# Side-chain swaps in a minibinder modelled against RimI

The target is the bacterial ribosomal protein S18 acetylase RimI.

Target sequence: MEIDVRRFREEDLPAVHRLILRALREVNARDYPPARIEEMAAGLGPDTLRERARQGHSYVACLGGQPVGCGTVAPYWGSVRESILLTVFISPEAQGRGVGRAIVRALEGDGYFLRAQRVEVPASLTAWPFYQKMGYRFKGGAMQVDEGGCVRMEKFPPQGRGERE

Starting binder sequence: MVDLSKYRLLEEVKDNAYPLGDKVAEKIQELLRKYGLETDKEELERQILEQIDPEIFLELGDFLVVIKQIWGYVKIEVRERKKQ

Predicted starting complex, target first:
């Protein structure tokens, strides 16, 4: 079945929120204590997801018309030079099927990604090896877990608008 | 480097609706007004953009504001310099 990645729409919100909660509780739970998982889940409620889609560009990956993954790219702290990938999740049943790669490729084609000199991702302990395979490097040169329980990784998009300075 | 031991925590808020962007400065102004400090929004924005980091430290007279981007939300700590 073909993976279809498109822009998030308001009607996707319930399905996307549900897949995020399931991914946290069924996939990320292998790498985090339950209290941390529930803190993360509480921080990704519907209002947060809606605001992220407003401040940045959110995408949904679908299999057979059903949302099975999501991701967002946005300005980092409002910067025009640095961007951040946020809220990248794949439902448990869609793991290992190329959905994550399809989402990240869509994010990397987005204007917020392409304009940036540096793109950061707060990768979960679960996900950082995937980002490494996608060409992201550890921020600061070495694997380090931050206070929030994430491995900060980064990628430097080419400044390739075809313009020469 | 900011020494947190010199500042006592006054207030901590989690703000799921404003994880990124220019709204953080407005929220900081609102919080600091409770403690009698008026702030310059443009200066707050400038300091935030100069640091571009998961943790941002704003030294504002006797106050320290710490902004932390944590997975689904922004945590904002308002701290006050100890009398030493």
């Amino acid at each position: 079945m073909e993976i279809d990645v498109r822009r998030f729409r308001e009607e996707d919100l319930p399905a996307v929120h549900r897949l995020i909660l399931r991914a946290l509780r069924e996939v990320n739970a292998r790498d985090y204590p339950p209290a941390r998982i529930e803190e993360m889940a509480a921080g990704l409620g519907p209002d947060t997801l809606r605001e992220r889609a407003r401040q940045g560009h959110s995408y949904v990956a679908c299999l057979g018309g059903q949302p099975v993954g999501c991701g967002t790219v946005a300005p980092y702290w409002g910067s025009v030079r640095e961007s951040i990938l946020l809220t990248v999740f794949i439902s448990p049943e869609a793991q290992g099927r190329g959905v994550g790669r399809a989402i990240v490729r869509a994010l990397e084609g987005d204007g917020y990604f392409l304009r940036a000199q540096r793109v950061e991702v707060p990768a979960s302990l679960t996900a950082w090896p995937f980002y490494q395979k996608m060409g992201y490097r550890f921020k600061g040169g070495a694997m380090q877990v931050d206070e929030g329980g994430c491995v900060r990784m980064e990628k430097f998009p080419p400044q390739g608008r075809g313009e020469r300075e | 480097m900011v020494d947190l031991s010199k500042y006592r925590l006054l207030e901590e808020v989690k703000d799921n609706a404003y994880p990124l962007g220019d709204k953080v400065a407005e929220k900081i102004q609102e919080l600091l007004r409770k403690y009698g400090l008026e702030t310059d929004k443009e200066e707050l924005e400038r300091q935030i953009l100069e640091q571009i980091d998961p943790e941002i430290f704003l030294e504002l007279g006797d106050f320290l504001v710490v902004i932390k981007q944590i997975w689904g939300y922004v945590k904002i700590e308002v701290r006050e310099r100890k009398k030493q």

All structures and binding effects described here are computed predictions, not experimental measurements.

## Design 1: K23R

The K23R swap, in the binder's first helix, leaves predicted binding essentially unchanged. Arginine keeps the positive charge of lysine, and neither version settles into a reliable position on the target, so there are no contacts to compare. The starting sequence remains the working design.

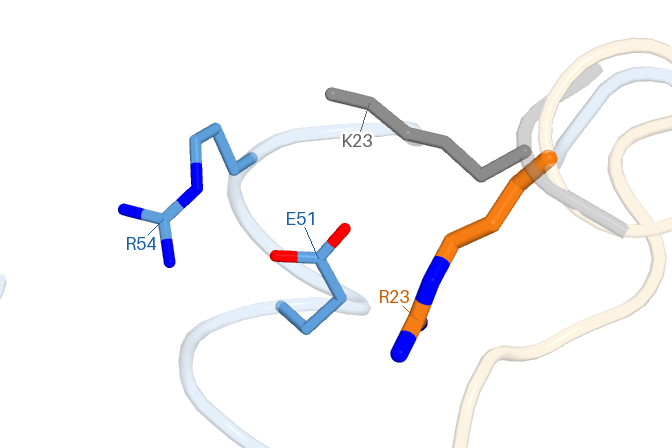
K23R near target Glu51 and Arg54, with the old side chain in gray, the new one in orange and target residues in blue. Only one of the repeated predictions is pictured each time, with dashes for its possible hydrogen bonds; the text counts only contacts that most of the models share.

## Design 2: Q69D

With Q69D, in the binder's third strand, predicted binding is improved. The glutamine version has no dependable docking arrangement, whereas Asp69 forms a salt bridge and a backbone hydrogen bond with target Arg152, hydrogen-bonds to target Tyr76 and rests against target Trp77. A short, negatively charged side chain plausibly anchors the strand by pairing with the arginine, as neutral glutamine cannot. This becomes the working design.

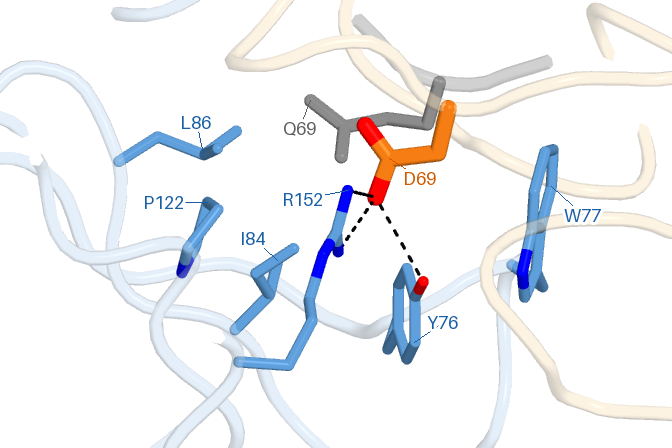
Q69D with target Tyr76, Trp77 and Arg152.

## Design 3: K14I and L49F

Combining K14I in the binder's first strand with L49F in its second helix reduces predicted binding. In the working design, Lys14 forms a salt bridge with target Glu39 and Leu49 lies against target Ser79; the variant cannot be placed with confidence. Either the lost charge pair or the bulkier aromatic ring could be responsible. Neither swap is kept.

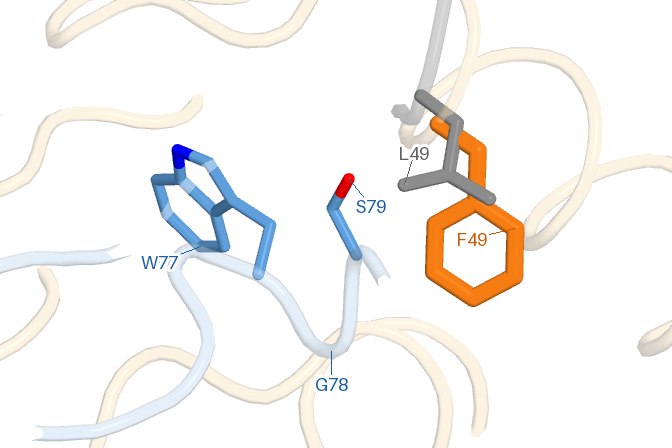
L49F beside target Trp77, Gly78 and Ser79.

## Design 4: L49S

Predicted binding is reduced when L49S is made alone in the second helix. Leucine's contact with target Ser79 gives way to an uncertain complex, even with binder Lys14 intact. Serine is small and polar, and probably cannot supply the nonpolar packing that leucine offers the target or the binder's own fold. Leu49 stays.

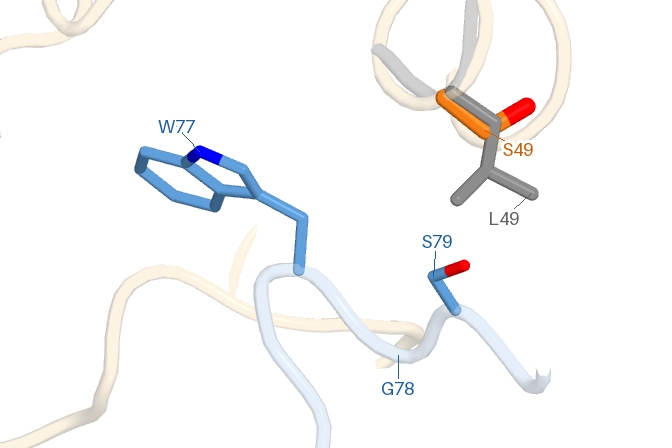
L49S laid onto the earlier design's pose, with target Trp77, Gly78 and Ser79.

## Design 5: W71A

W71A, in the loop after the binder's third strand, makes little difference to predicted binding. Tryptophan packs against target Met40 and Cys150. Alanine keeps the Cys150 contact and meets target Pro122 in place of Met40, while binder Ile70 picks up target Glu147. These new contacts may offset the loss of the large ring. The working design retains Trp71.

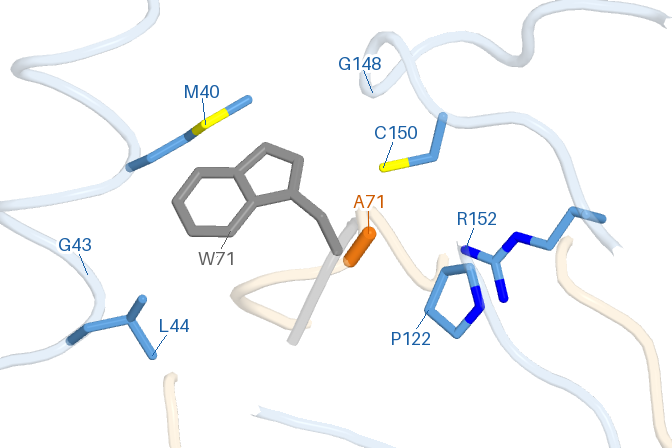
W71A among target Met40, Pro122 and Cys150.

## Design 6: A17K

After A17K, in the loop preceding the binder's first helix, predicted binding is about the same. Alanine only grazes target Glu51, and lysine brushes Glu51 and Gln55 without forming a salt bridge. Elsewhere, binder Trp71 gains a backbone hydrogen bond to target Arg52, and binder Lys23 is no longer close to the like-charged target Arg54. These shifts bring no net benefit, and the swap is set aside.

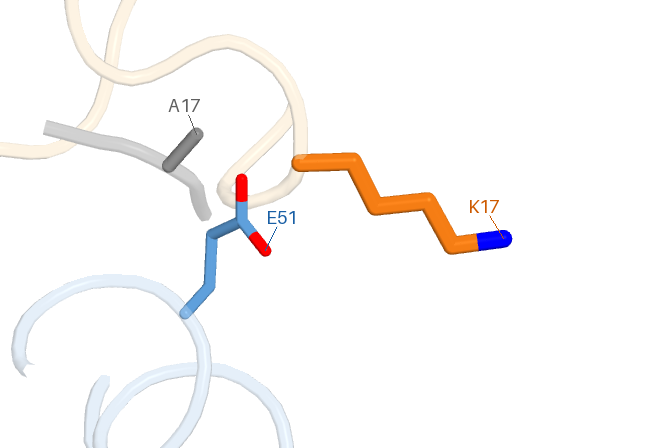
A17K next to target Glu51.

## Design 7: P19L

P19L, further along the same binder loop, improves predicted binding. Proline packs on target Tyr76 and Trp77 and shares a backbone hydrogen bond with Trp77. Leucine keeps the Tyr76 packing and bonds backbone to backbone with both Trp77 and Gly78. Releasing the proline ring frees an amide NH and loosens the backbone, which may let it pair better with this target loop.

Binder Leu49 also reaches target Trp77. The Trp71 bond to target Arg52 and the separation of Lys23 from target Arg54 recur, but both appeared in design 6 without benefit. Leu19 joins Asp69 in the working design.

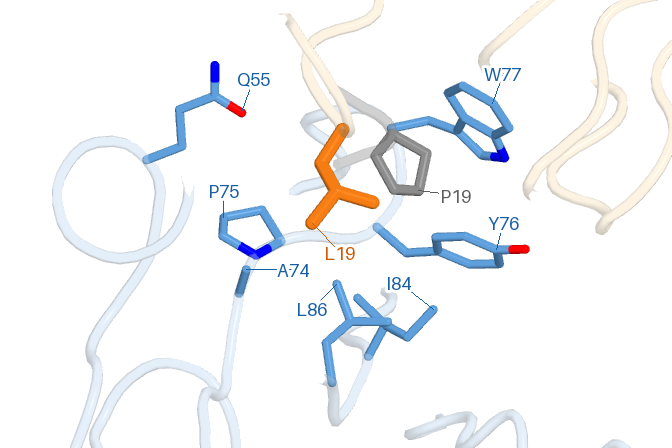
P19L with target Tyr76, Trp77, Ile84 and Leu86.

## Design 8: G21A and W71I

When G21A in the binder's first helix accompanies the loop swap W71I, predicted binding is sharply reduced. Beforehand, Gly21 makes a backbone hydrogen bond with target Trp77. Binder Trp71 packs against target Glu39, Met40, Gly148 and Cys150, and hydrogen-bonds to Arg52 and the Gly148 backbone. No well-defined complex remains afterward. This design cannot separate the added methyl group at 21 from the replacement of a flat ring by a branched side chain at 71. Both swaps are dropped.

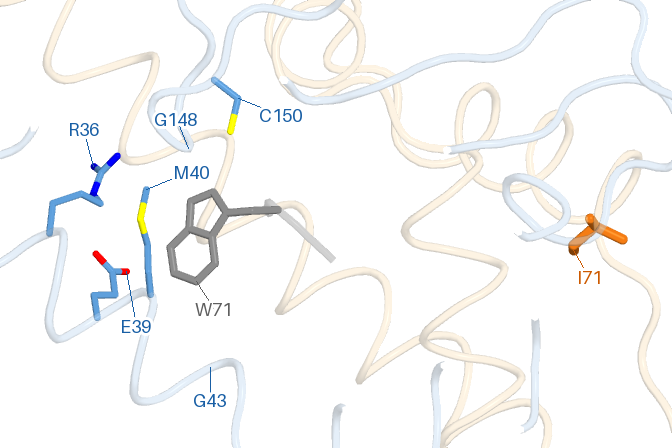
W71I laid onto the earlier design's pose, with target Glu39, Met40, Gly148 and Cys150.

## Design 9: L20G

The binder loop swap L20G leaves predicted binding effectively unchanged. Leucine packs against target Gln55, whereas glycine only skims Gln55, Trp77 and Gly78, and binder Leu49 loses its contact with target Trp77. Since the whole side chain can go at little cost, its packing seems to contribute little. The working design is unaltered.

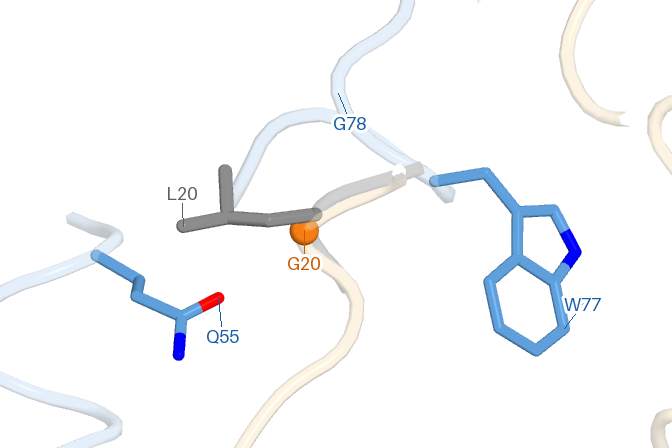
L20G near target Gln55, Trp77 and Gly78.

## Design 10: G72A

G72A, in the loop before the binder's fourth strand, greatly reduces predicted binding. Glycine makes a backbone hydrogen bond to target Arg52, but with alanine the binder's placement becomes unreliable. So large an effect from a methyl group suggests either very little room or a backbone turn that only glycine adopts easily. Gly72 is retained.

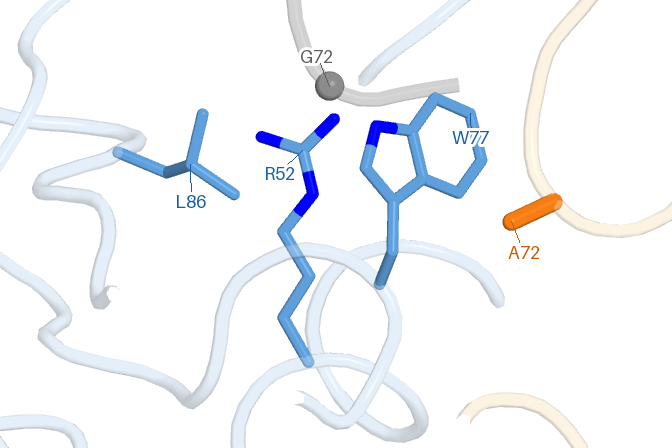
G72A laid onto the earlier design's pose, with target Arg52, Trp77 and Leu86.

## Design 11: D69P

With D69P in the third strand, predicted binding is much reduced. Aspartate packs on target Tyr76 and Trp77, hydrogen-bonds to Tyr76, and holds target Arg152 through a salt bridge and a backbone hydrogen bond. The proline version, like the original glutamine one, has no dependable pose. Both lack the negative charge, which supports its role as an anchor, though proline may also distort the strand. Asp69 stays.

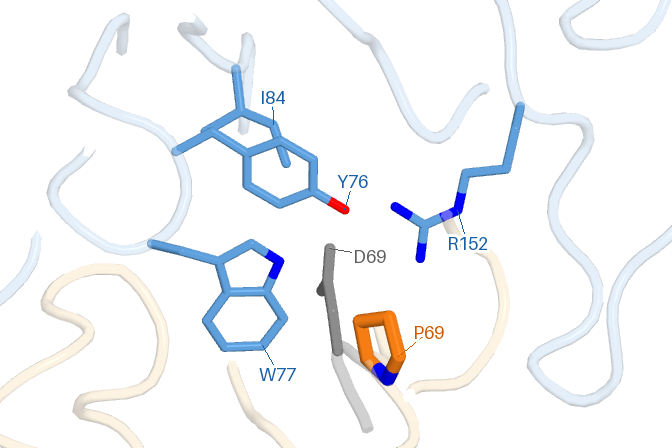
D69P with target Tyr76, Trp77 and Arg152.

## Design 12: Y18L

Predicted binding is largely unchanged by Y18L, in the loop before the first helix. Tyrosine makes only glancing contact with target Gln55 and Leu86. Leucine packs against target Arg52 and Gln55, and binder Asn16 comes to rest on target Thr48. Closer packing on these polar residues apparently adds little, and the swap is not adopted.

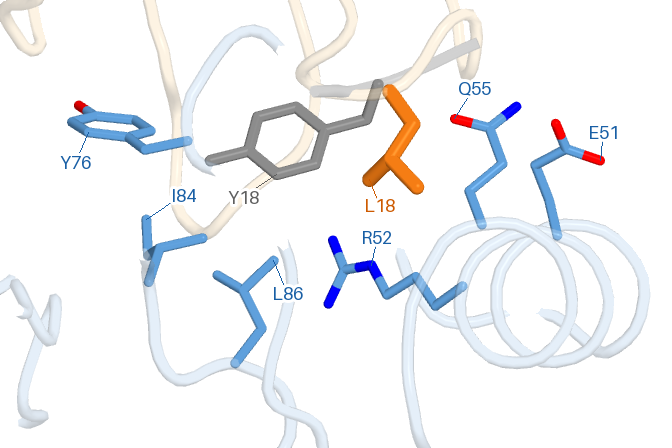
Y18L near target Arg52, Gln55 and Leu86.

## Design 13: G21W

Placing G21W in the binder's first helix reduces predicted binding severely. Glycine's backbone is hydrogen-bonded to that of target Trp77, while the tryptophan variant yields no trustworthy arrangement. Where the main chains approach so closely, a large indole ring probably cannot fit without pushing them apart. The swap is discarded.

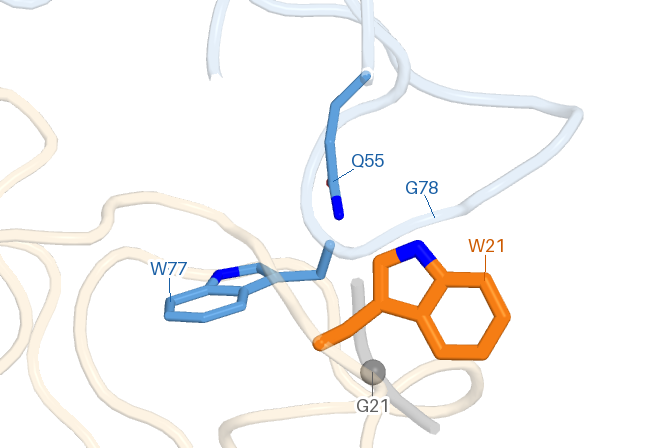
G21W beside target Gln55, Trp77 and Gly78.

## Design 14: I67L

I67L, in the binder's third strand, has no clear effect on predicted binding. Both isomers pack against target Trp77, although binder Leu49 and Asp69 lose their contacts with that residue in the variant. The site appears to accept either shape of aliphatic side chain. The working design keeps Ile67.

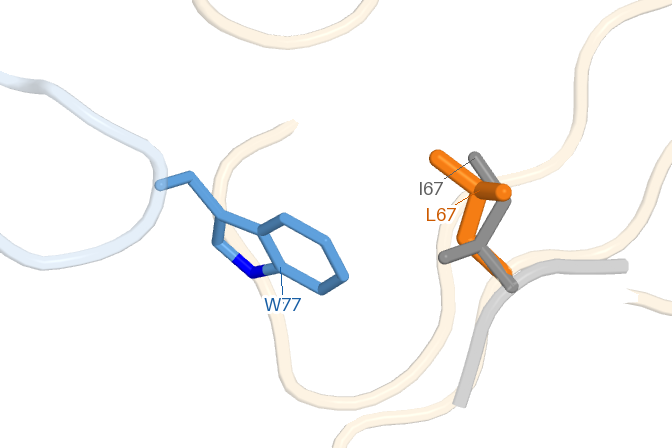
I67L against target Trp77.

## Design 15: Y18I

With the loop swap Y18I, predicted binding is again unchanged. Tyrosine's faint contacts with target Gln55 and Leu86 become a faint contact with Gln55 alone. Tyrosine, leucine and isoleucine thus perform alike, suggesting that binder position 18 is tolerant, at least among larger hydrophobic residues. Tyr18 remains.

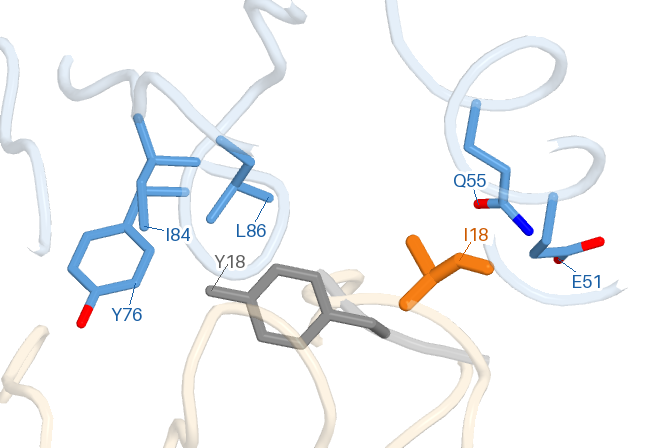
Y18I near target Gln55 and Leu86.

## Design 16: G72H

G72H, in the loop before the fourth strand, leaves predicted binding greatly reduced. The glycine version has its backbone hydrogen bond to target Arg52; the histidine version cannot be positioned reliably. A small methyl group and a larger polar ring are both costly here, strengthening the inference that the site has no place for a side chain. Gly72 stays.

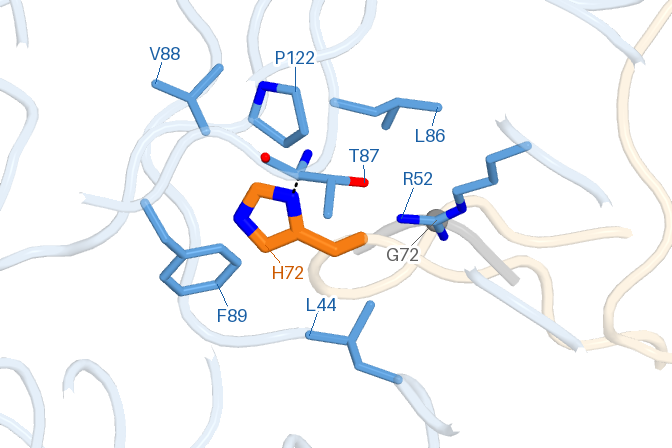
G72H among target Leu44, Arg52, Leu86 and Phe89.

## Design 17: L20N

Predicted binding is improved by L20N, just before the binder's first helix. Leucine's packing on target Gln55 is replaced by light contacts with Gln55, Trp77 and Gly78, and binder Trp71 now also lies against target Gly43. Glycine made the same light contacts without benefit, so they do not explain the gain. Asparagine often stabilizes the start of a helix and might do so here. Asn20 enters the working design.

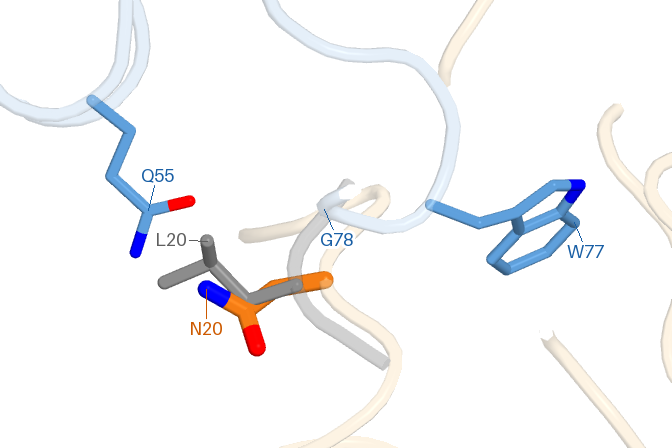
L20N near target Gln55, Trp77 and Gly78.

## Design 18: G21A and I52V

Pairing G21A in the first helix with I52V, in the loop after the second helix, improves predicted binding. Ala21 preserves glycine's backbone hydrogen bond with target Trp77, and Val52 packs on target Tyr76, Trp77 and Glu82, as isoleucine does. Binder Val24 gains contact with target Trp77, while binder Trp71 loses its hydrogen bond to the target Gly148 backbone.

Alanine's preference for helices or valine's smaller size might help, but neither swap is isolated. Alanine is evidently tolerated at 21 here, which casts suspicion on W71I in design 8, although the surrounding sequence differs. Both swaps are carried forward.

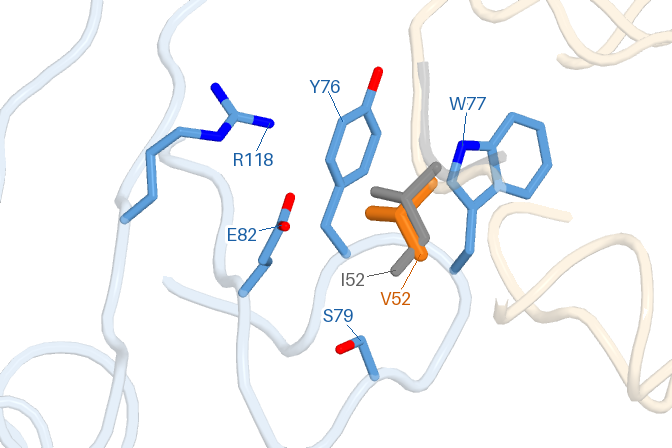
I52V with target Tyr76, Trp77 and Glu82.

## The final design

Design 18 is the best overall, carrying P19L, L20N, G21A, I52V and Q69D. Its predicted binding is greatly improved over the start, and its interface is modelled with confidence.

Final binder sequence: MVDLSKYRLLEEVKDNAYLNADKVAEKIQELLRKYGLETDKEELERQILEQVDPEIFLELGDFLVVIKDIWGYVKIEVRERKKQ

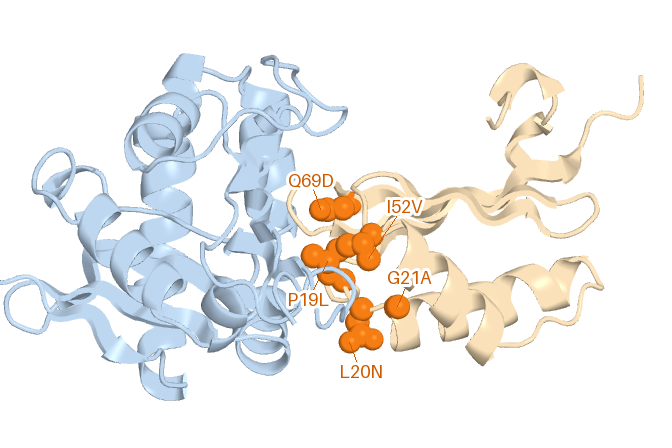
The whole final complex, with the target in pale blue, the binder in pale orange and side chains that differ from the start as orange spheres.

## What the predictions favor against RimI

The predictions favor a binder that surrounds target Tyr76 and Trp77 with aliphatic side chains. Binder Leu19 and Val52 contact both, while Val24, Ile48, Leu49, Ile56, Ile67 and Val74 gather around Trp77. Leucine is preferred to proline at binder position 19 and to serine at 49. Position 21, whose backbone bonds to target Trp77, suits a small residue such as glycine or alanine.

The best-supported polar anchor is an aspartate at binder position 69, facing target Arg152 and Tyr76. Other salt bridges join binder Lys14 to target Glu39, Lys23 to target Glu51, Asp53 to target Lys139, and Lys68 and Lys75 to target Glu147, though their individual worth is not established. Binder Trp71 covers a patch around target Met40, but alanine served about as well in an earlier background. Positions 17 and 18 accept the swaps tried, and asparagine is favored at 20.

The models argue against a side chain at binder position 72, bulk at 21, a small polar residue at 49, and glutamine or proline in place of Asp69. Isoleucine at 71, and isoleucine at 14 with phenylalanine at 49, also warrant caution, though each was tested only in a double swap.